# A nanobody at the surface of a SnoaL-like polyketide cyclase

The target is a SnoaL-like polyketide cyclase from Actinomycetes.

Target sequence: MATEGQMNVPRRYRATGPHETRQLIAKIRTAFPDAKFALQQRIEDDKGGVAFVWSVRGTHSGEVDGYSPTGAPATMTIVTSAITAPSGAR

Starting nanobody (VHH) sequence: EVQLVESGGGLVQPGGSLTLSCAASGFTFSNYTMAWYRQAPGKKRELVAGIDVDGDTNYMDSVKGRFTISRDNAKNSVYLQMNSLRAEDTAVYYCAAFIIDDGVKEYWGQGTLVTVSS

The predicted pose of the binder on its target:
């Protein structure tokens, strides 16, 4: 159940590590300056990795990927993944 | 500096009630998702309840109808009202905050122990 939402997320809405995550969030905030992020799942794997599944809501008021702003409300799902240093990870 | 401080844990009889509180500081509280997790000895930490920036809530199945998460943005606090407590609710309860700033960050409190015993 926890993995079903993650598997349905397009690759461009997935980020691994701090750099990709920062870039994804910046891109979202450029397109949706009013973006609100709601955590849907926090998934911890056996190797100490953590994935966060977010529902993102906002108004498409900024240009992104060559698309002019539509002014429409939008909702999307994104996944951000981080590898936590293994202290207490079993 | 971000701090999350839980309080309200203690010993309670089955069927009893407790209210947990979590005071947050060091960030703009209204901008992030808050959650309660719990961990019983020998078990993995599990999500109990979450509340997003708009106040929408989610709960694990075994606590639905018994536990209520709420937030008070004016007091930078999140609460967990626990009713109809059972022995299986015995655990250390952790307040967690999930913040998106320049990246995704998670912060955890130190935990407060809830013991449900006769």
């Amino acid at each position: 159940m926890a993995t079903e939402g993650q598997m349905n997320v397009p690759r461009r809405y997935r980020a691994t590590g701090p750099h990709e995550t920062r870039q994804l969030i910046a891109k979202i905030r450029t397109a949706f300056p009013d973006a609100k992020f709601a955590l849907q799942q926090r998934i911890e794997d056996d190797k100490g990795g953590v994935a966060f599944v977010w529902s993102v809501r906002g108004t498409h008021s900024g240009e992104v990927d060559g698309y002019s702003p539509t002014g429409a409300p939008a909702t999307m799902t994104i996944v951000t993944s981080a590898i936590t240093a293994p202290s207490g990870a079993r | 500096e971000v701090q999350l401080v839980e309080s309200g844990g203690g010993l309670v009889q089955p069927g009893g009630s407790l209210t947990l509180s979590c005071a947050a500081s060091g960030f703009t509280f209204s901008n992030y998702t808050m959650a309660w997790y719990r961990q019983a000895p020998g078990k993995k930490r599990e999500l109990v309840a979450g509340i997003d920036v708009d106040g929408d809530t989610n709960y694990m199945d075994s606590v639905k109808g018994r536990f209520t998460i709420s937030r008070d943005n004016a007091k930078n606090s999140v609460y967990l009202q626990m009713n109809s407590l059972r022995a299986e609710d015995t655990a250390v309860y952790y307040c967690a905050a999930f913040i998106i700033d320049d990246g995704v960050k998670e912060y955890w409190g130190q935990g407060t122990l809830v013991t449900v015993s006769s």

All structures here are computed, so every effect on binding is a prediction, not a measurement.

## Charged contacts with the target's strands

The first variant, E106Y in the nanobody's CDR3 (numbered sequentially along the chain), is predicted to be severely damaging. In the starting design, Glu106 forms a salt bridge with target Arg42 and rests against target Phe52. Tyrosine replaces the charge with a bulky ring, and the nanobody can no longer be placed reliably on the target. Loss of the ion pair is a plausible cause.

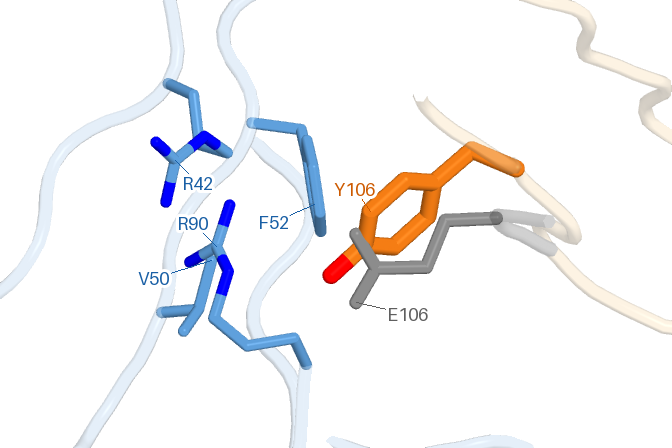
E106Y is shown with the old side chain in gray, the new one in orange, and target Arg42, Val50, Phe52 and Arg90 in blue. In every panel, a dashed line is a polar contact in that particular model; the discussion ignores those that don't recur across predictions.

In CDR2, D54E is predicted to be tolerated, with no real change. Asp54 pairs with target Lys36 and Arg57, whereas glutamate, one methylene longer, only grazes them. These salt bridges therefore seem to contribute little, as is common where water competes for the charges. Asp54 stays.

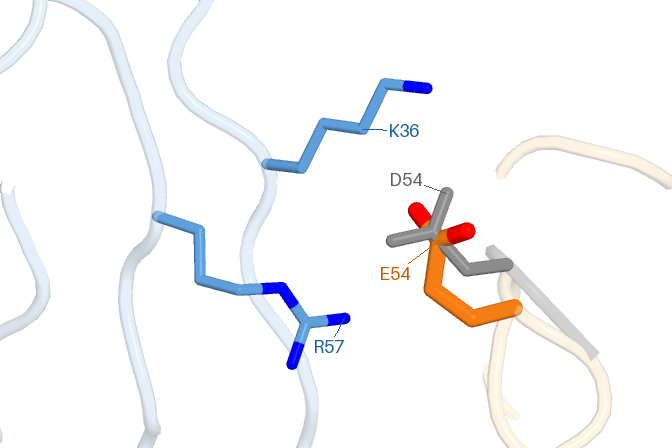
D54E is shown beside target Lys36 and Arg57.

Combining D101Y and E106M in CDR3 is predicted to be highly damaging. The backbone of Asp101 originally hydrogen-bonds to target Arg29, and Glu106 pairs with target Arg42. With both carboxylates gone, no dependable binding arrangement emerges. The two effects cannot be separated, although E106Y suggests that losing Glu106 could be enough.

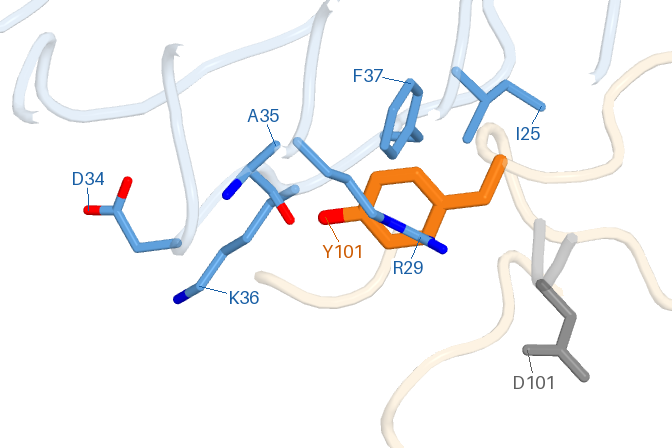
D101Y, with the variant superimposed on the earlier design's pose, is shown near target Ile25, Arg29, Asp34 and Phe37.

The CDR1 substitution T33L is predicted to be tolerated but brings no gain, and it is not kept. Thr33 lies against target Leu39 and hydrogen-bonds to its backbone. Leucine lacks the hydroxyl for that bond and meets target Trp54 instead, while nanobody Asp52 loses its contact with target Ala38. The new hydrophobic contact may roughly repay these losses.

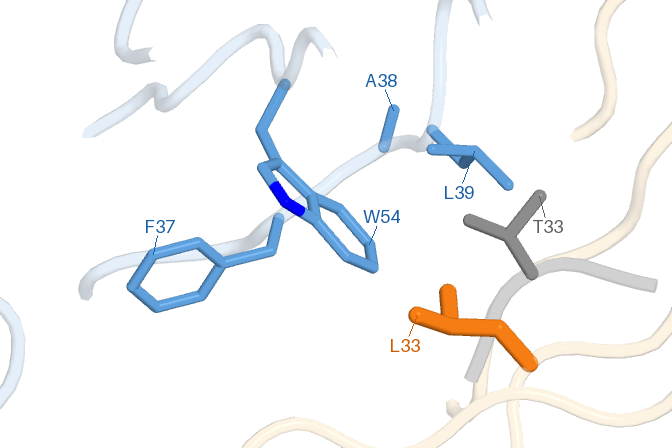
T33L appears with target Phe37, Ala38, Leu39 and Trp54.

## CDR3 between helix and strands

G103S is predicted to be advantageous, and this variant becomes the best design so far. Glycine and serine alike only brush Thr21 and Ile25 on the target's helix, so the contacts do not explain the gain. Serine permits fewer backbone conformations and might steady the loop.

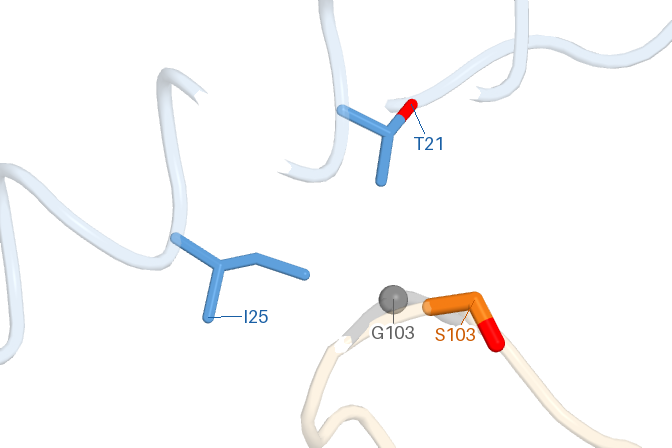
G103S is shown next to target Thr21 and Ile25.

Made on this Ser103 design, I100L is predicted to be damaging and is set aside. Both isomers sit against a hydrophobic patch formed by target Ile25, Phe37 and Trp54. With leucine, however, the hydrogen bond from the nanobody backbone to target Arg29 disappears, while nanobody Asp102 gains a contact with target Arg22. Moving the side chain's branch point may shift the loop.

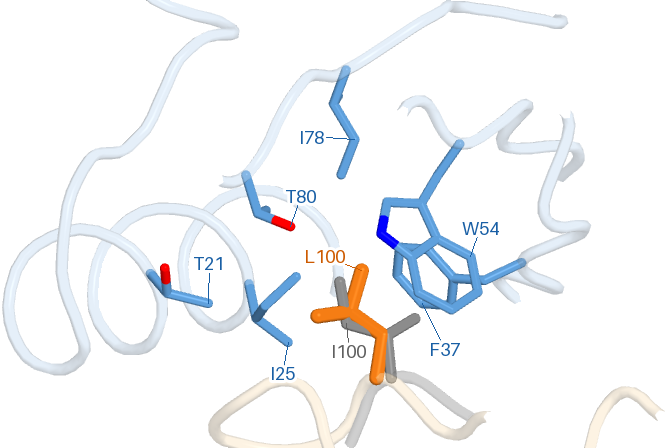
I100L is shown among target Thr21, Ile25, Phe37, Trp54, Ile78 and Thr80.

For E106I, the prediction is severely damaging. In the best design so far, Glu106 pairs with target Arg42 and touches target Phe52 and Pro86. Isoleucine could in principle suit the two nonpolar neighbors, yet the variant has no credible modeled placement. Aromatic, flexible and branched replacements now share this result, which points to the missing carboxylate.

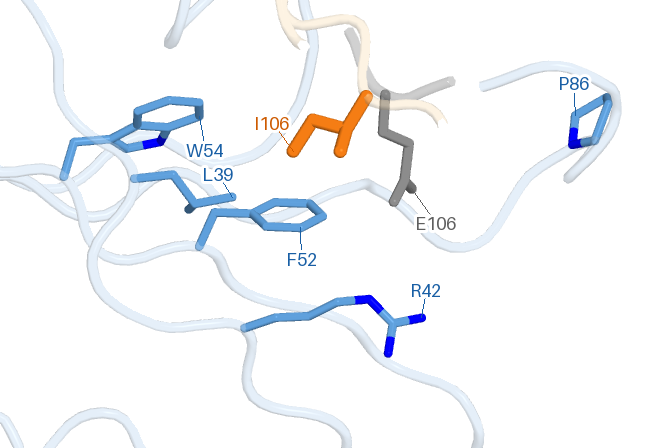
E106I appears with target Leu39, Arg42, Phe52, Trp54 and Pro86.

## CDR2 near target Gln40, and the hydrophobic patch

Together, N58K in CDR2 and I100L in CDR3 are predicted to be advantageous, and both join Ser103 in the best design so far. Asn58 has no lasting contact with the target, but the longer lysine donates a hydrogen bond to the backbone of target Gln40. Leu100 again covers the hydrophobic patch without the bond to target Arg29. Because I100L alone is unfavorable on the same background, the gain most likely comes from Lys58.

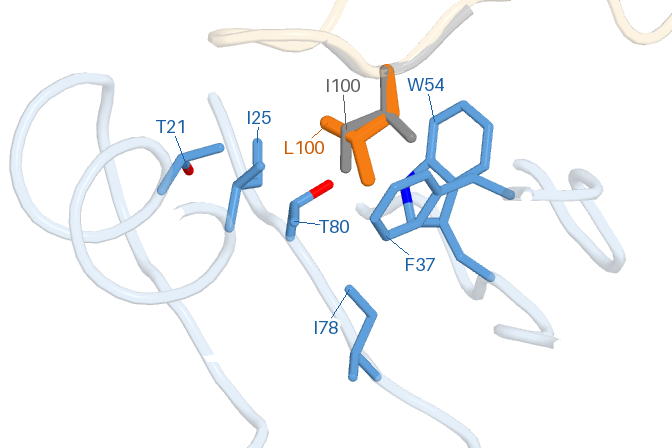
The I100L substitution of this pair is shown with target Ile25, Phe37, Trp54 and their neighbors.

The reversal S103G is predicted to be tolerated, leaving the design about level. Either residue makes only glancing contact with target Thr21 and Ile25. Serine's earlier benefit thus appears to depend on the surrounding sequence, in a way the contacts do not reveal. Ser103 is retained.

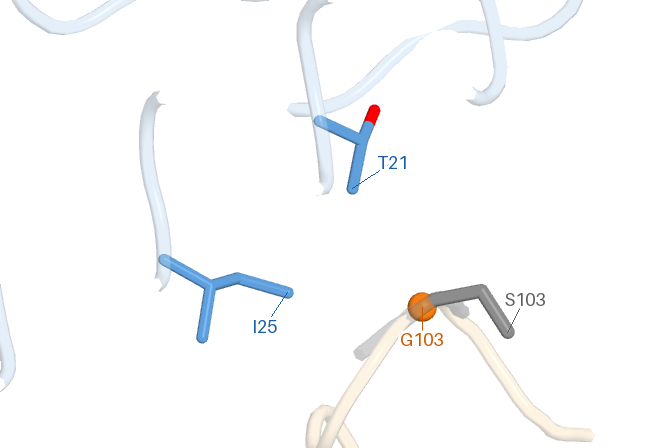
S103G is shown beside target Thr21 and Ile25.

In CDR2, D52Y is predicted to be strongly damaging. Asp52 rests on target Ala38. Tyrosine keeps that contact and adds hydrogen bonds to target Gln40 and the backbone of target Leu39, so the contacts alone give no reason for the decline. Fitting the large ring may strain the interface, or the aspartate may help to shape CDR2.

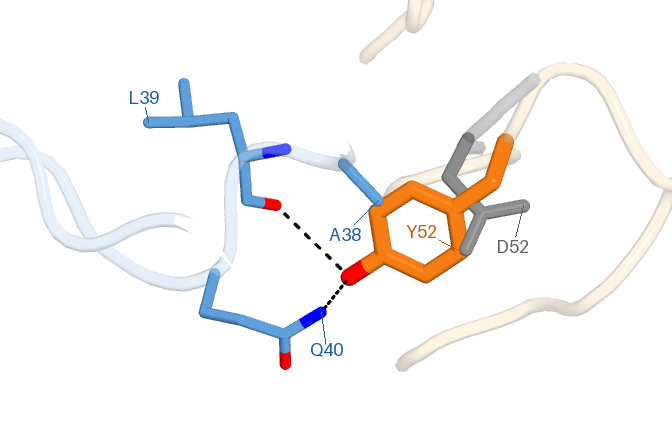
D52Y appears alongside target Ala38, Leu39 and Gln40.

L100F, in CDR3, is predicted to be very damaging. Leu100 contacts target Ile25, Phe37 and Trp54, and phenylalanine extends this set to target Thr21, Ile78 and Thr80. Touching more residues need not mean fitting them better: the rigid ring probably crowds a space better suited to a smaller aliphatic side chain.

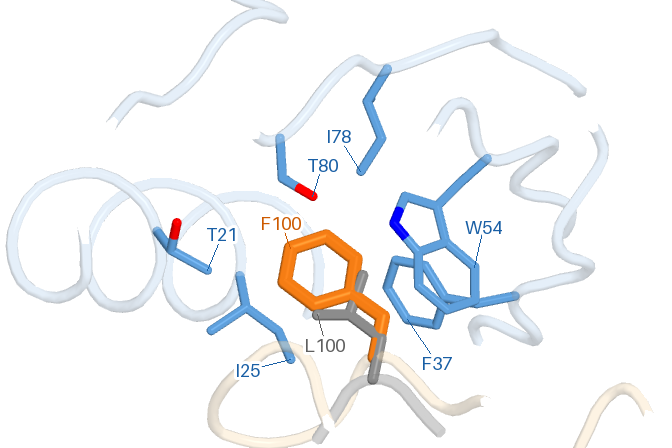
L100F is shown among target Thr21, Ile25, Phe37, Trp54, Ile78 and Thr80.

A variant carrying K58L in CDR2 and I99E in CDR3 is predicted to be tolerated, with no net effect, and is not carried forward. Leu58 gives up the hydrogen bond to target Gln40, while position 99 scarcely reaches target Trp54 as either residue. Glu99 may offset a loss at position 58, or the hydrogen bond may not be the main reason lysine helps. The pair leaves both readings open.

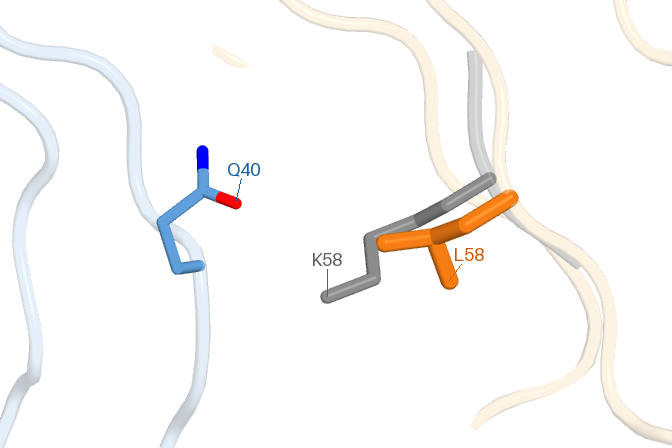
K58L is shown next to target Gln40.

## The CDR3 loop around position 100

D101L is predicted to be damaging. Aspartate and leucine each make only marginal contact with target Ile25, so no lost interaction accounts for the result. A position so little engaged with the target may face solvent, where a charged side chain is more comfortable than a hydrophobic one.

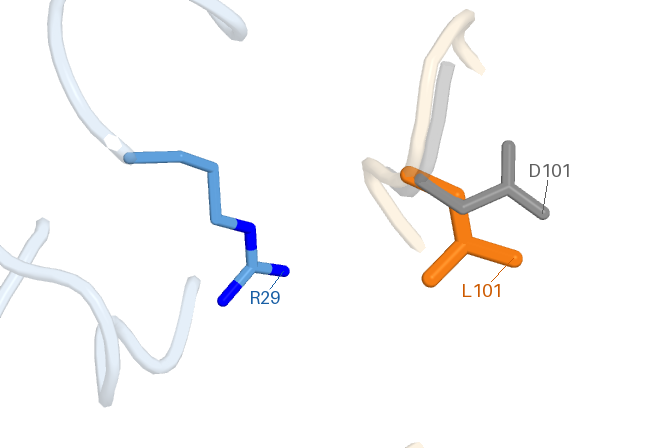
D101L is shown with target Arg29.

Pairing L100F with D102W is predicted to be severely damaging. Phe100 keeps leucine's partners and also reaches target Ile78 and Thr80. Asp102 only skims target Arg22 and Ile25, whereas tryptophan lies against Ile25 and Ala26 of the target. Since L100F alone carries a large penalty, the effect of Trp102 is uncertain, except that it does not rescue the variant.

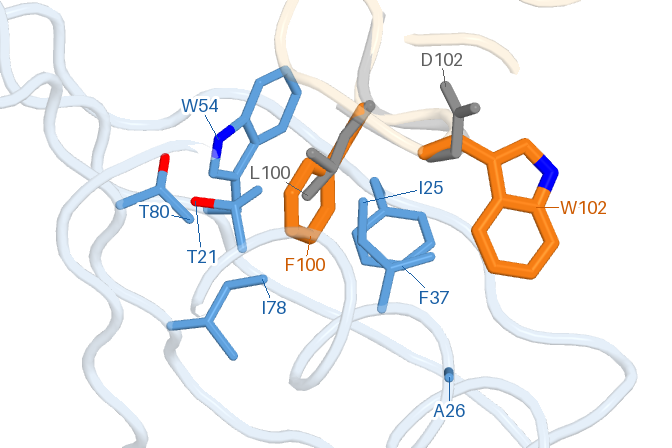
L100F and D102W appear with target Ile25, Ala26, Phe37, Trp54 and nearby residues.

L100I with K105S is predicted to be tolerated, making no clear difference, and neither is adopted. Isoleucine covers the same three target residues as leucine, and the backbone of nanobody Asp101 regains a hydrogen bond to target Arg29. Position 105 has no persistent target contact as lysine or serine. Either isomer seems workable at position 100 on this background, though opposing effects of the two substitutions cannot be excluded.

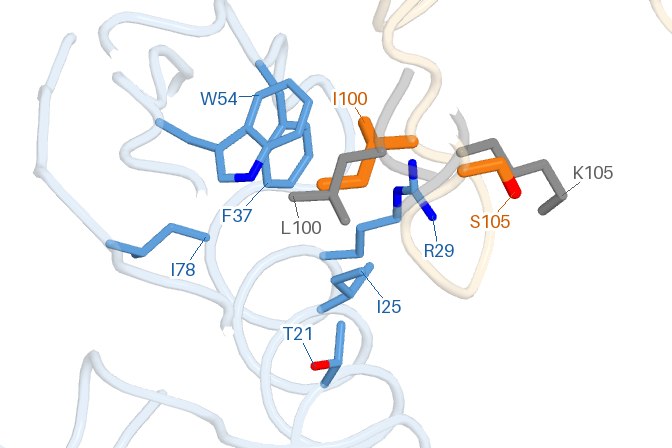
L100I and K105S are shown with target Ile25, Arg29, Phe37, Trp54 and their neighbors.

Removing a side chain through I99G is predicted to be advantageous, and the substitution is kept. Both residues have only a faint contact with target Trp54, which leaves the gain unexplained. Glycine may let the backbone turn in a way that seats the neighboring Phe98 and Leu100 of the nanobody more comfortably.

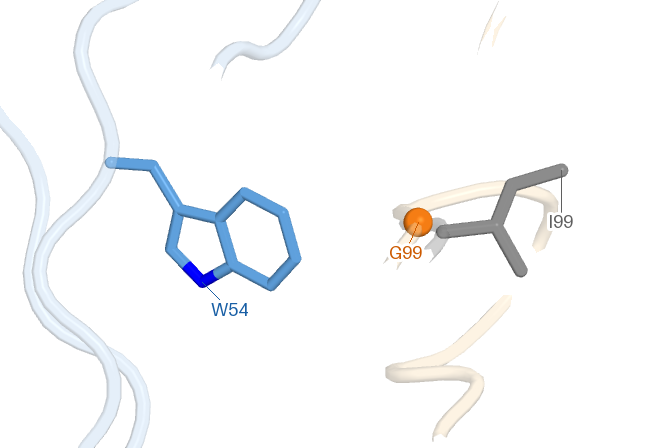
I99G is shown beside target Trp54.

## The interface as a whole

The best design overall carries N58K, I99G, I100L and G103S. It is predicted to be far better than the starting nanobody, and its interface is modeled with moderate confidence.

Final sequence: EVQLVESGGGLVQPGGSLTLSCAASGFTFSNYTMAWYRQAPGKKRELVAGIDVDGDTKYMDSVKGRFTISRDNAKNSVYLQMNSLRAEDTAVYYCAAFGLDDSVKEYWGQGTLVTVSS

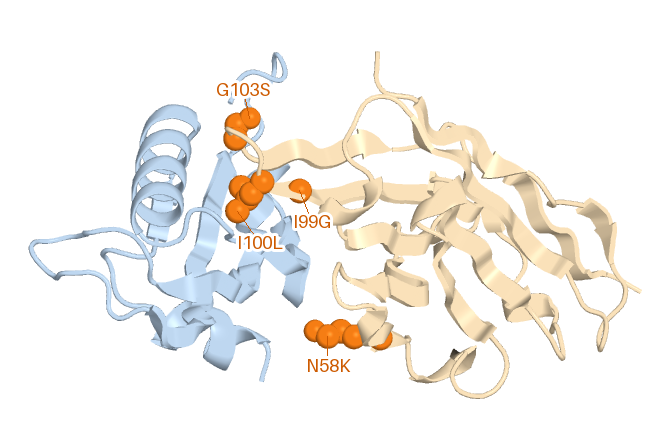
The whole final complex is shown with the target in pale blue, the nanobody in pale orange, and the side chains that differ from the start as orange spheres.

The predictions favor a binder whose CDR3 covers the target's hydrophobic surface with side chains of fitting size. Leu100 meets target Ile25, Phe37 and Trp54, and in the final model its backbone also hydrogen-bonds to target Arg29. Leucine or isoleucine suits this position, depending on context. Phe98 lies on target Leu39, Arg42 and Phe52, and Val104 on target Phe52, Trp54 and Thr80, although no variant tests these two positions.

Among the polar contacts, the clearest preference is for glutamate at position 106, opposite target Arg42. Lysine is favored over asparagine at position 58, within reach of target Gln40, while positions 33 and 54 each accept the one alternative tried. CDR3 residues with little side-chain contact matter too: the predictions favor glycine at 99, aspartate at 101 and, less consistently, serine at 103.

The changes to avoid, on these predictions, are an uncharged replacement for Glu106, leucine at 101, and an aromatic ring at 52 or 100, even when that ring adds contacts.